User: What surface does this nanobody cover on its target, an ACT domain-containing protein from unclassified Gemmatimonadota?

Target sequence, possibly a single domain: MKQARTVTVRLEEELLTLGRACGVLRRHNLPIRDFAVVSNGHPGTWKLSCVIEAEDAALKGLVLQINNVIGVRETTVTPSFLSEVS

Starting nanobody: EVQLVESGGGLVQPGGSLRLSCTASGMTFPIRSMGWYRQAPGNQRELAATIISNGRTYYADSVKGRFTISRDKNTVYLQMNSLKPEDTAVYYCHLSAYPDEYTLKEYWGQGTQVTVSS

Structure prediction before any mutation:
């Protein structure tokens, strides 16, 4: 069952790290909305957030690969109540 | 509770060596990586070296060839050779772990001062 979940990734403030994280997103090719990267609030890191619509197995595979990127510091996944479509 | 205890810092002359160690206690989650960040006065904290659970290592360009990271279970070591004044910083032990299948969580030590001065 596909569900929309918000994925939030805190990563080091380096373009190489951001590029590697985005490369994971590109290779998994899942539907993505509300993609944003912001730098305020926490010196030395960026906060990447997006809403991903996927089945549990596909999302788990994506998050596992994001968590393996050097420089990714923390990751959380929360349900998106606005996108329940099943 | 996960706690990280660093040791091995101190004052050393340029060209000298130091070995940092950090032991994690209270680990109840699989470890993804252990490593070291450093922060010089007036600067942001930066990654110096990290070792991943599969044994791969990663170094900042500024320390490559001079620093060597290694890990034995819940203890990580940083061998720092050919130290330069610009290596002066507080060195923080860093650990990341998987509390569940979606989450990556980081933990920090209190830091140990390394000073390279003649």
């Amino acid at each position: 069952m596909k569900q929309a979940r918000t994925v939030t990734v805190r990563l080091e403030e380096e373009l190489l790290t951001l590029g590697r994280a985005c490369g994971v997103l590109r290779r998994h090719n899942l539907p993505i909305r509300d993609f944003a990267v912001v730098s305020n609030g926490h010196p030395g890191t960026w906060k990447l957030s997006c809403v991903i619509e996927a089945e549990d197995a596909a999302l788990k595979g994506l998050v596992l690969q994001i968590n393996n990127v050097i420089g990714v510091r923390e990751t959380t996944v929360t349900p998106s109540f606005l996108s329940e479509v099943s | 509770e996960v706690q990280l205890v660093e040791s091995g810092g101190g004052l050393v002359q340029p060209g000298g060596s130091l070995r940092l160690s950090c032991t994690a206690s209270g680990m109840t989650f699989p470890i993804r990586s252990m490593g070291w960040y450093r922060q010089a006065p007036g600067n942001q904290r930066e990654l110096a070296a990290t070792i991943i659970s599969n044994g791969r290592t990663y170094y900042a360009d500024s320390v490559k060839g001079r620093f060597t990271i290694s890990r034995d279970k819940n203890t990580v070591y940083l061998q720092m050779n050919s130290l330069k004044p610009e290596d002066t910083a507080v060195y923080y032990c860093h650990l990341s772990a998987y509390p569940d299948e979606y989450t990556l969580k980081e933990y920090w030590g209190q830091g140990t001062q390394v000073t390279v001065s003649s």

Model: It covers a helix bearing the target's Lys60, Val63 and Asn67, a loop containing Ile70, and strands carrying Arg10, Glu12 and Arg73 through Val77. Numbering is sequential along each chain, not an antibody scheme. Every structure and outcome here is a computed prediction, with no laboratory measurement behind it. Each design is compared with the parent sequence, meaning the best so far.

User: What happens with the binder changes R32T and E101W?

Model: In CDR1, Arg32 hydrogen-bonds to the backbone of the target's Asn67, while Glu101 in CDR3 forms a salt bridge with the target's Lys60. Predicted binding is greatly reduced, and no reliable pose emerges. Tryptophan cannot pair charges with lysine, and threonine may be too short to reach Asn67, but either change could be responsible.

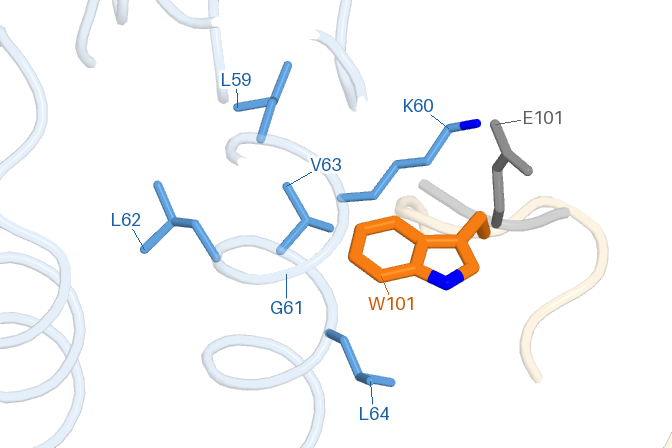
E101W overlaid on the parent's pose near target Lys60 and Val63, with the old side chain gray, the new one orange and target residues blue. In every panel, a dashed line is a polar contact in that particular model; a bond that most other predictions lack is treated as absent in the text.

User: What about T103G? This CDR3 threonine only grazes the target's Asn67 and Thr75.

Model: Predicted binding is essentially unchanged, so the parent sequence stays. Glycine grazes the same residues, though the binder's Tyr102 loses contact with the target's Leu59. The threonine side chain apparently contributes little.

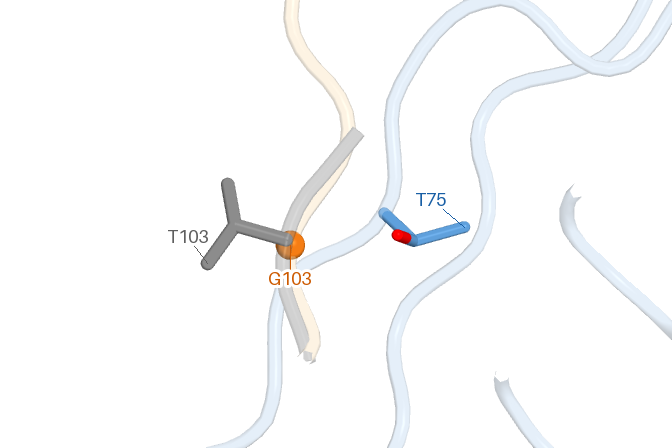
T103G beside target Thr75.

User: And Y102I with E106Y, both in CDR3?

Model: Tyr102 lies against the target's Leu59, Lys60, Val63 and Val77. Glu106 forms salt bridges with the target's Arg10 and Arg73, although it also sits near the like-charged Glu74. The design ranks far lower, with no dependable placement. Losing the broad ring, the negative charge or both could explain it.

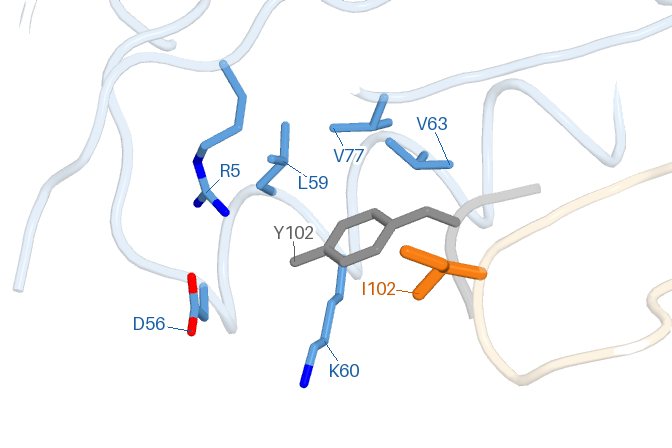
Y102I overlaid on the parent's pose near target Leu59, Lys60, Val63 and Val77.

User: How does E106L fare alone?

Model: It replaces the glutamate that pairs with those arginines. The modelled interaction gets weaker, and the pose is uncertain. Leucine cannot form salt bridges, which probably matter more than any relief from repulsion by the target's Glu74.

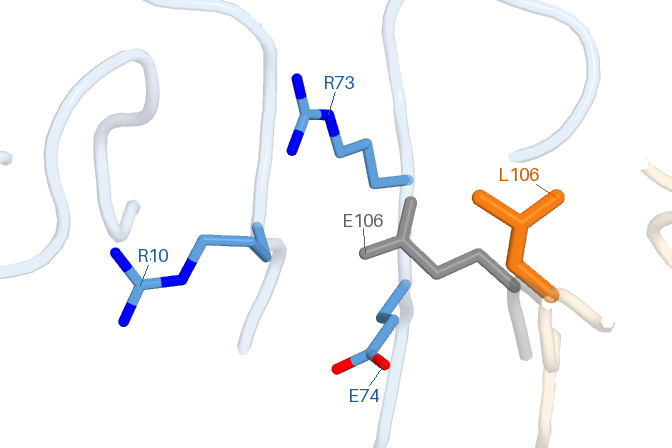
E106L near target Arg10, Arg73 and Glu74.

User: What does L104Q do?

Model: Leu104 in CDR3 nestles against the target's Asn67, Val72, Arg73 and Glu74, and makes a backbone-to-backbone hydrogen bond with Thr75. The change is predicted to diminish binding sharply, leaving no credible pose. Glutamine has the same backbone groups, so the likely problem is a polar amide where a nonpolar side chain fits.

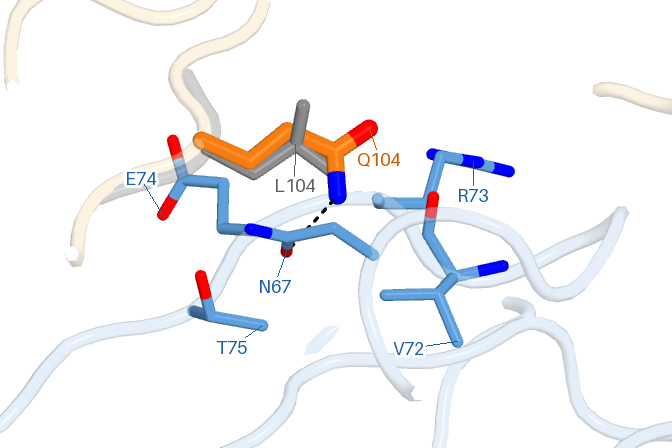
L104Q near target Asn67 and Val72 through Thr75.

User: Suppose L104F and E106L come together, replacing that leucine and the arginine-pairing glutamate?

Model: Predicted binding is about the same, and the parent sequence is kept. The pose differs, however. The binder's Leu106 now touches the target's Asn67 and bonds backbone to backbone with Thr75, as Leu104 does in the parent. Phe104 moves to the target's Val77, with side-chain contact and a backbone hydrogen bond. CDR3 seems to slide along the strand and restore a leucine beside Asn67, so this says little about either change in the original pose.

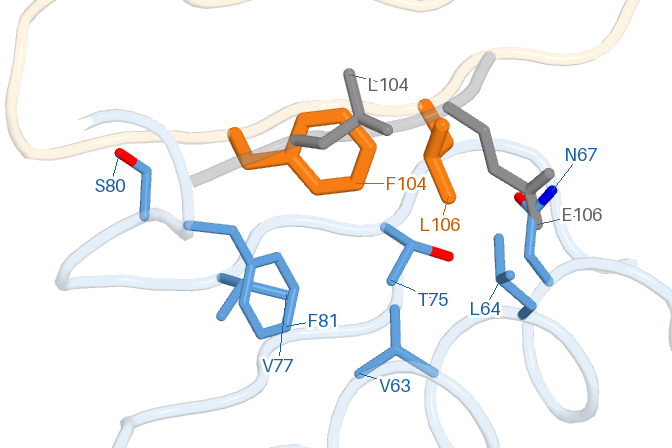
L104F and E106L near target Val63, Asn67, Thr75 and Val77, with the parent overlaid on this design's pose.

User: How about Y102W with T103Y?

Model: Tyr102 covers the target's patch around Val63 and Val77, and Thr103 just brushes the target. Predicted binding is weaker, with no trustworthy pose. Both replacements are bulkier and may crowd the interface, but their effects cannot be separated.

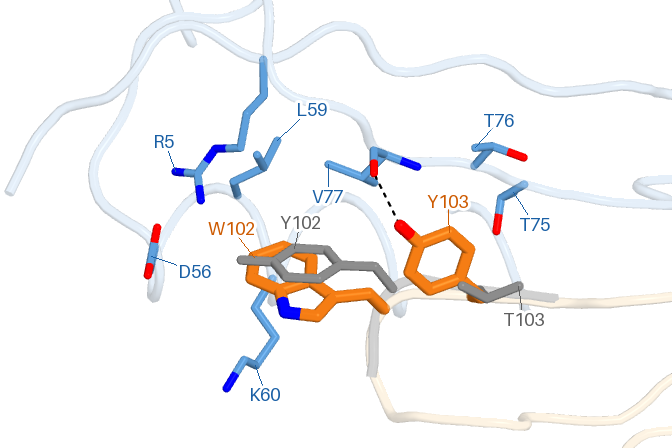
Y102W and T103Y near target Leu59, Lys60, Thr75 and Val77.

User: What follows from L104G, at the leucine lying between the target's Asn67 and Val72?

Model: The design ranks much lower and finds no convincing pose. Glycine removes the nonpolar contact and makes the backbone more flexible, which may also loosen its pairing with the target's Thr75.

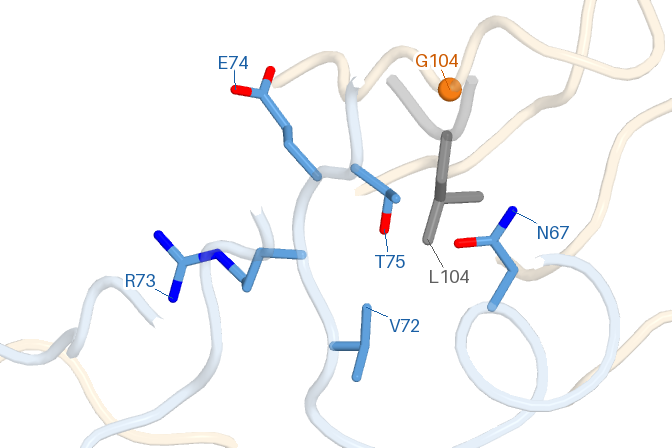
L104G overlaid on the parent's pose near target Asn67, Val72 and Thr75.

User: And E106Q, at the glutamate facing the target's Arg10 and Arg73?

Model: Predicted binding is much weaker, and the binder's position is unresolved. Glutamine keeps nearly the same shape without the charge, suggesting that the charge itself matters in the parent's pose.

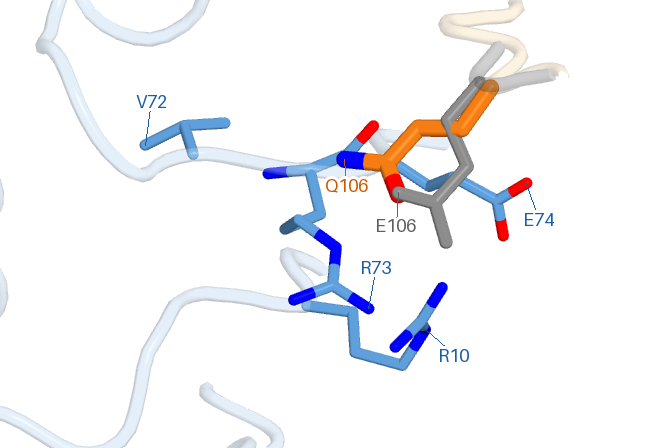
E106Q overlaid on the parent's pose near target Arg10, Arg73 and Glu74.

User: What about Y98F with K105R in CDR3?

Model: Tyr98 rests on the target's Asn67 and hydrogen-bonds to Asn68, while Lys105 skims Arg73 and Glu74. Predicted binding is improved, and this becomes the parent sequence. Phe98 keeps the Asn67 contact without the hydrogen bond, and Arg105 remains peripheral. That bond looks dispensable, but the contacts neither explain the gain nor show which change supplies it.

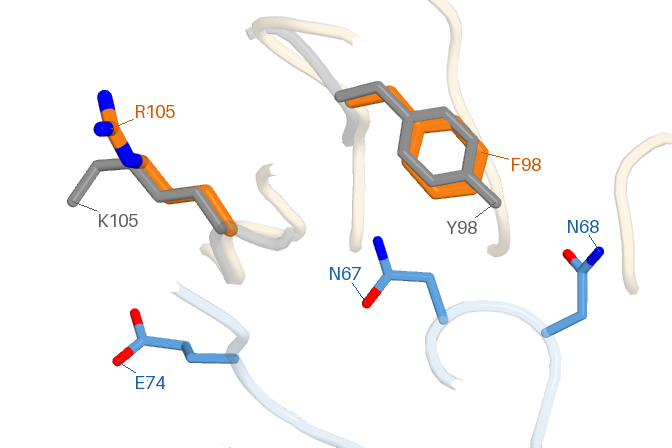
Y98F and K105R near target Asn67, Asn68 and Glu74.

User: How does T103H do, given threonine's faint contact with the target's Asn67 and Thr75?

Model: The modelled interaction gets far weaker, with no settled pose. Since glycine is tolerated here, the ring's bulk is a likelier cause than the loss of threonine.

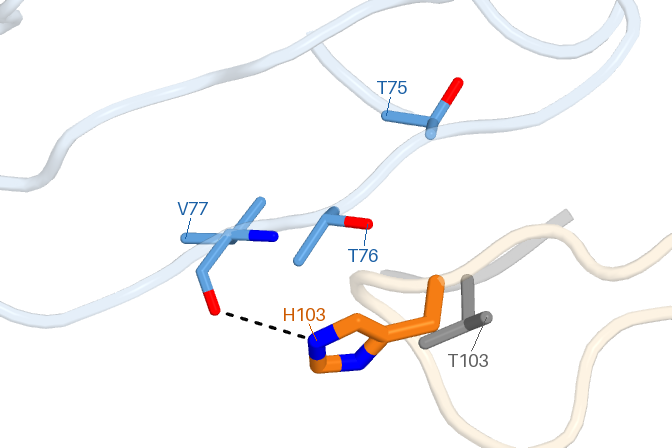
T103H beside target Thr75, Thr76 and Val77.

User: What happens with I52F in CDR2?

Model: Ile52 leans on the target's Ile70, as does the binder's Tyr58. The change is predicted to boost binding and is carried forward. Phe52 touches the same isoleucine, and its broader ring plausibly covers that hydrophobic side chain more fully.

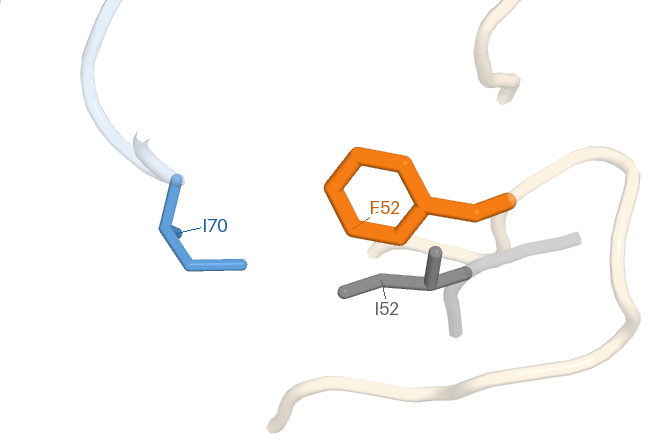
I52F beside target Ile70.

User: And R56V with F98D?

Model: Arg56 in CDR2 lightly touches the target's Asn68 and Ile70, and Phe98 rests on Asn67. Predicted binding is sharply reduced, and no reliable pose remains. Aspartate may be costly to shield from water, or the arginine may matter more than its light contact suggests.

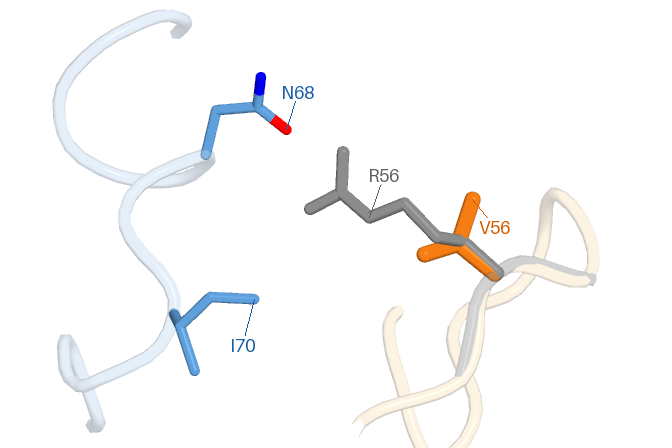
R56V overlaid on the parent's pose near target Asn68 and Ile70.

User: What does F98Q do to that ring's place on the target's Asn67?

Model: The design ranks higher and becomes the parent sequence. Gln98 hardly touches Asn67. Elsewhere, the binder's Tyr102 gains a backbone hydrogen bond to Asn67, while its Arg32 loses a bond to the backbone of the target's Val69. A ring is evidently unnecessary at 98, and the gain may come from CDR3 settling differently.

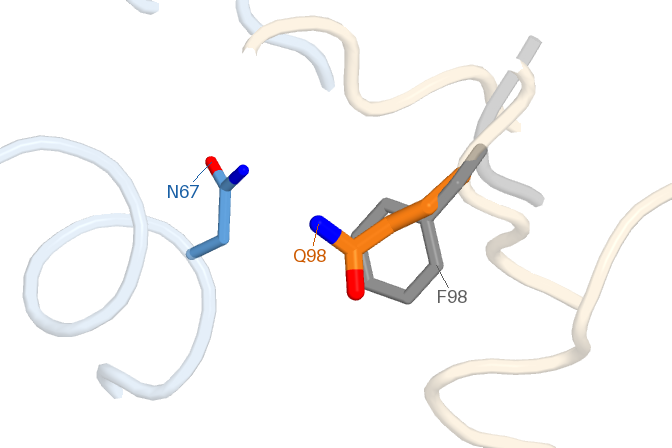
F98Q beside target Asn67.

User: What about E101T with Y102H?

Model: Glu101 pairs with the target's Lys60, and Tyr102 spans Leu59, Val63 and Val77. Together the changes are predicted to diminish binding greatly, leaving the pose uncertain. One removes a salt bridge and the other puts a smaller, more polar ring on a hydrophobic patch, so either could be the cause.

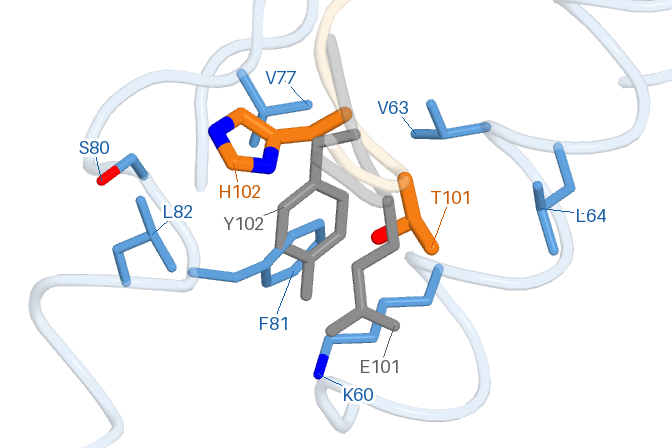
Y102H and E101T near target Lys60, Val63 and Val77.

User: And Y102F alone, on that same patch?

Model: Predicted binding is roughly unchanged, so tyrosine stays. Phe102 keeps contact with the target's Leu59, Lys60, Val63 and Val77, although the backbone hydrogen bond to Asn67 disappears, as does one between the binder's Glu106 and the target's Glu74. The ring seems to matter more than its hydroxyl.

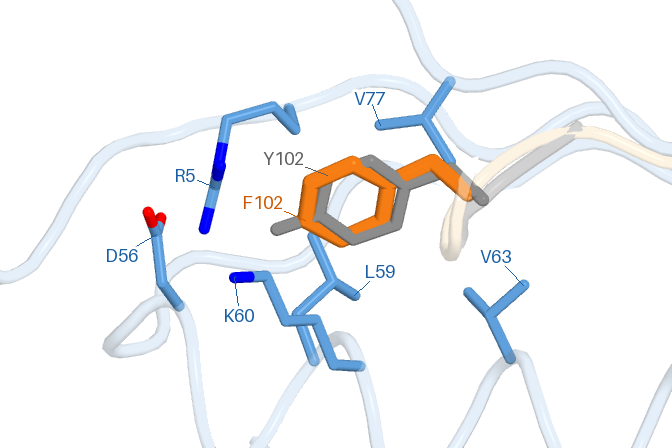
Y102F near target Leu59, Lys60, Val63 and Val77.

User: How does T103I fare, at the threonine brushing the target's Thr75?

Model: It ranks far lower, without a dependable pose. Every larger residue tried at 103 appears in a lower-ranked design, so space may be tight, though threonine's sparse contacts do not show this directly.

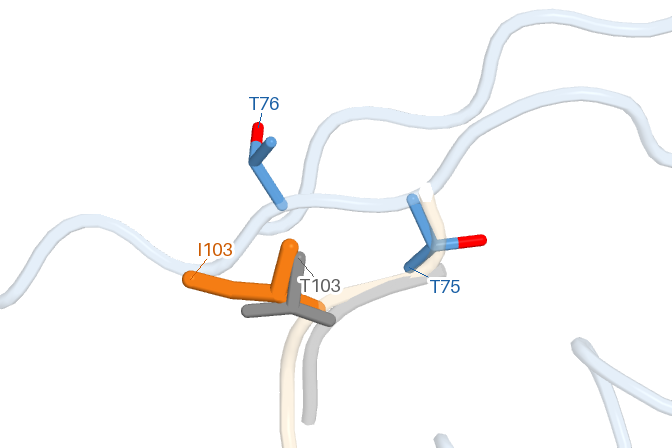
T103I beside target Thr75 and Thr76.

User: What about R32Q with S96K?

Model: In the current parent, Arg32 touches and hydrogen-bonds to the target's Asn68, while Ser96 in CDR3 makes no consistent target contact. Predicted binding is stronger, and both changes are kept. Gln32 hydrogen-bonds to Asn68 and the backbone of Asn67. Lys96 reaches the target's Val72 backbone with a hydrogen bond and lies along Arg73. Both plausibly satisfy exposed polar groups, but neither can be credited separately.

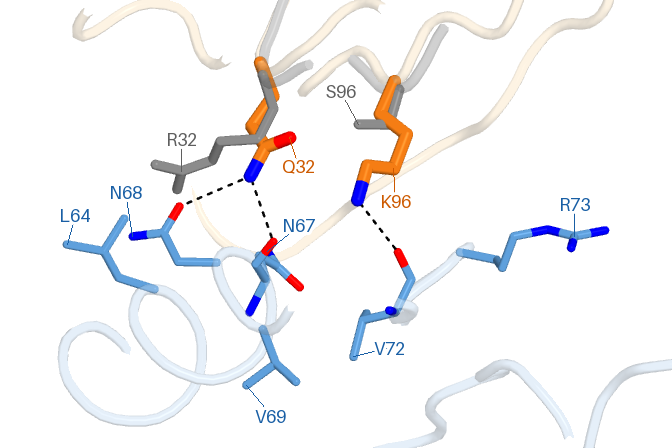
R32Q and S96K near target Asn67, Asn68, Val72 and Arg73.

User: Which design is best overall, and what does this target want?

Model: The best carries R32Q, I52F, S96K, Y98Q and K105R. Its predicted binding is far stronger than the starting nanobody's, and its interface is modelled with confidence.

Its sequence is: EVQLVESGGGLVQPGGSLRLSCTASGMTFPIQSMGWYRQAPGNQRELAATIFSNGRTYYADSVKGRFTISRDKNTVYLQMNSLKPEDTAVYYCHLKAQPDEYTLREYWGQGTQVTVSS

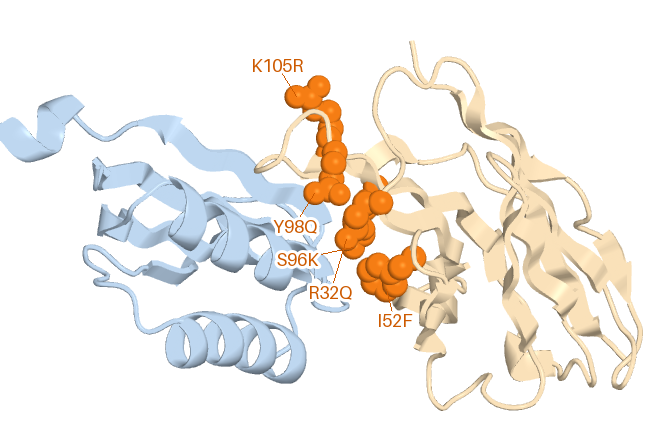
The whole final complex, with the target pale blue, the binder pale orange and side chains that differ from the start as orange spheres.

The predictions favor a CDR3 anchored along the target's strand: leucine at 104, its backbone paired with Thr75, and glutamate at 106 facing Arg10 and Arg73. They favor tyrosine or phenylalanine at 102 over the Leu59, Val63 and Val77 patch. Glu101 keeps its salt bridge to Lys60, though it is never changed alone.

Around that core, the predictions favor phenylalanine at 52 against the target's Ile70, glutamine at 98, and the combination of Gln32 and Lys96 bonding to Asn67, Asn68 and Val72. The binder's Arg56 bonds to the Asn68 backbone in this design, while its Tyr58, Tyr37 and Trp108 hold untested contacts with the target's Ile70, Glu12 and Arg73, respectively.

In this pose, the predictions argue against neutralizing 106, putting glutamine or glycine at 104, or placing anything larger than threonine at 103.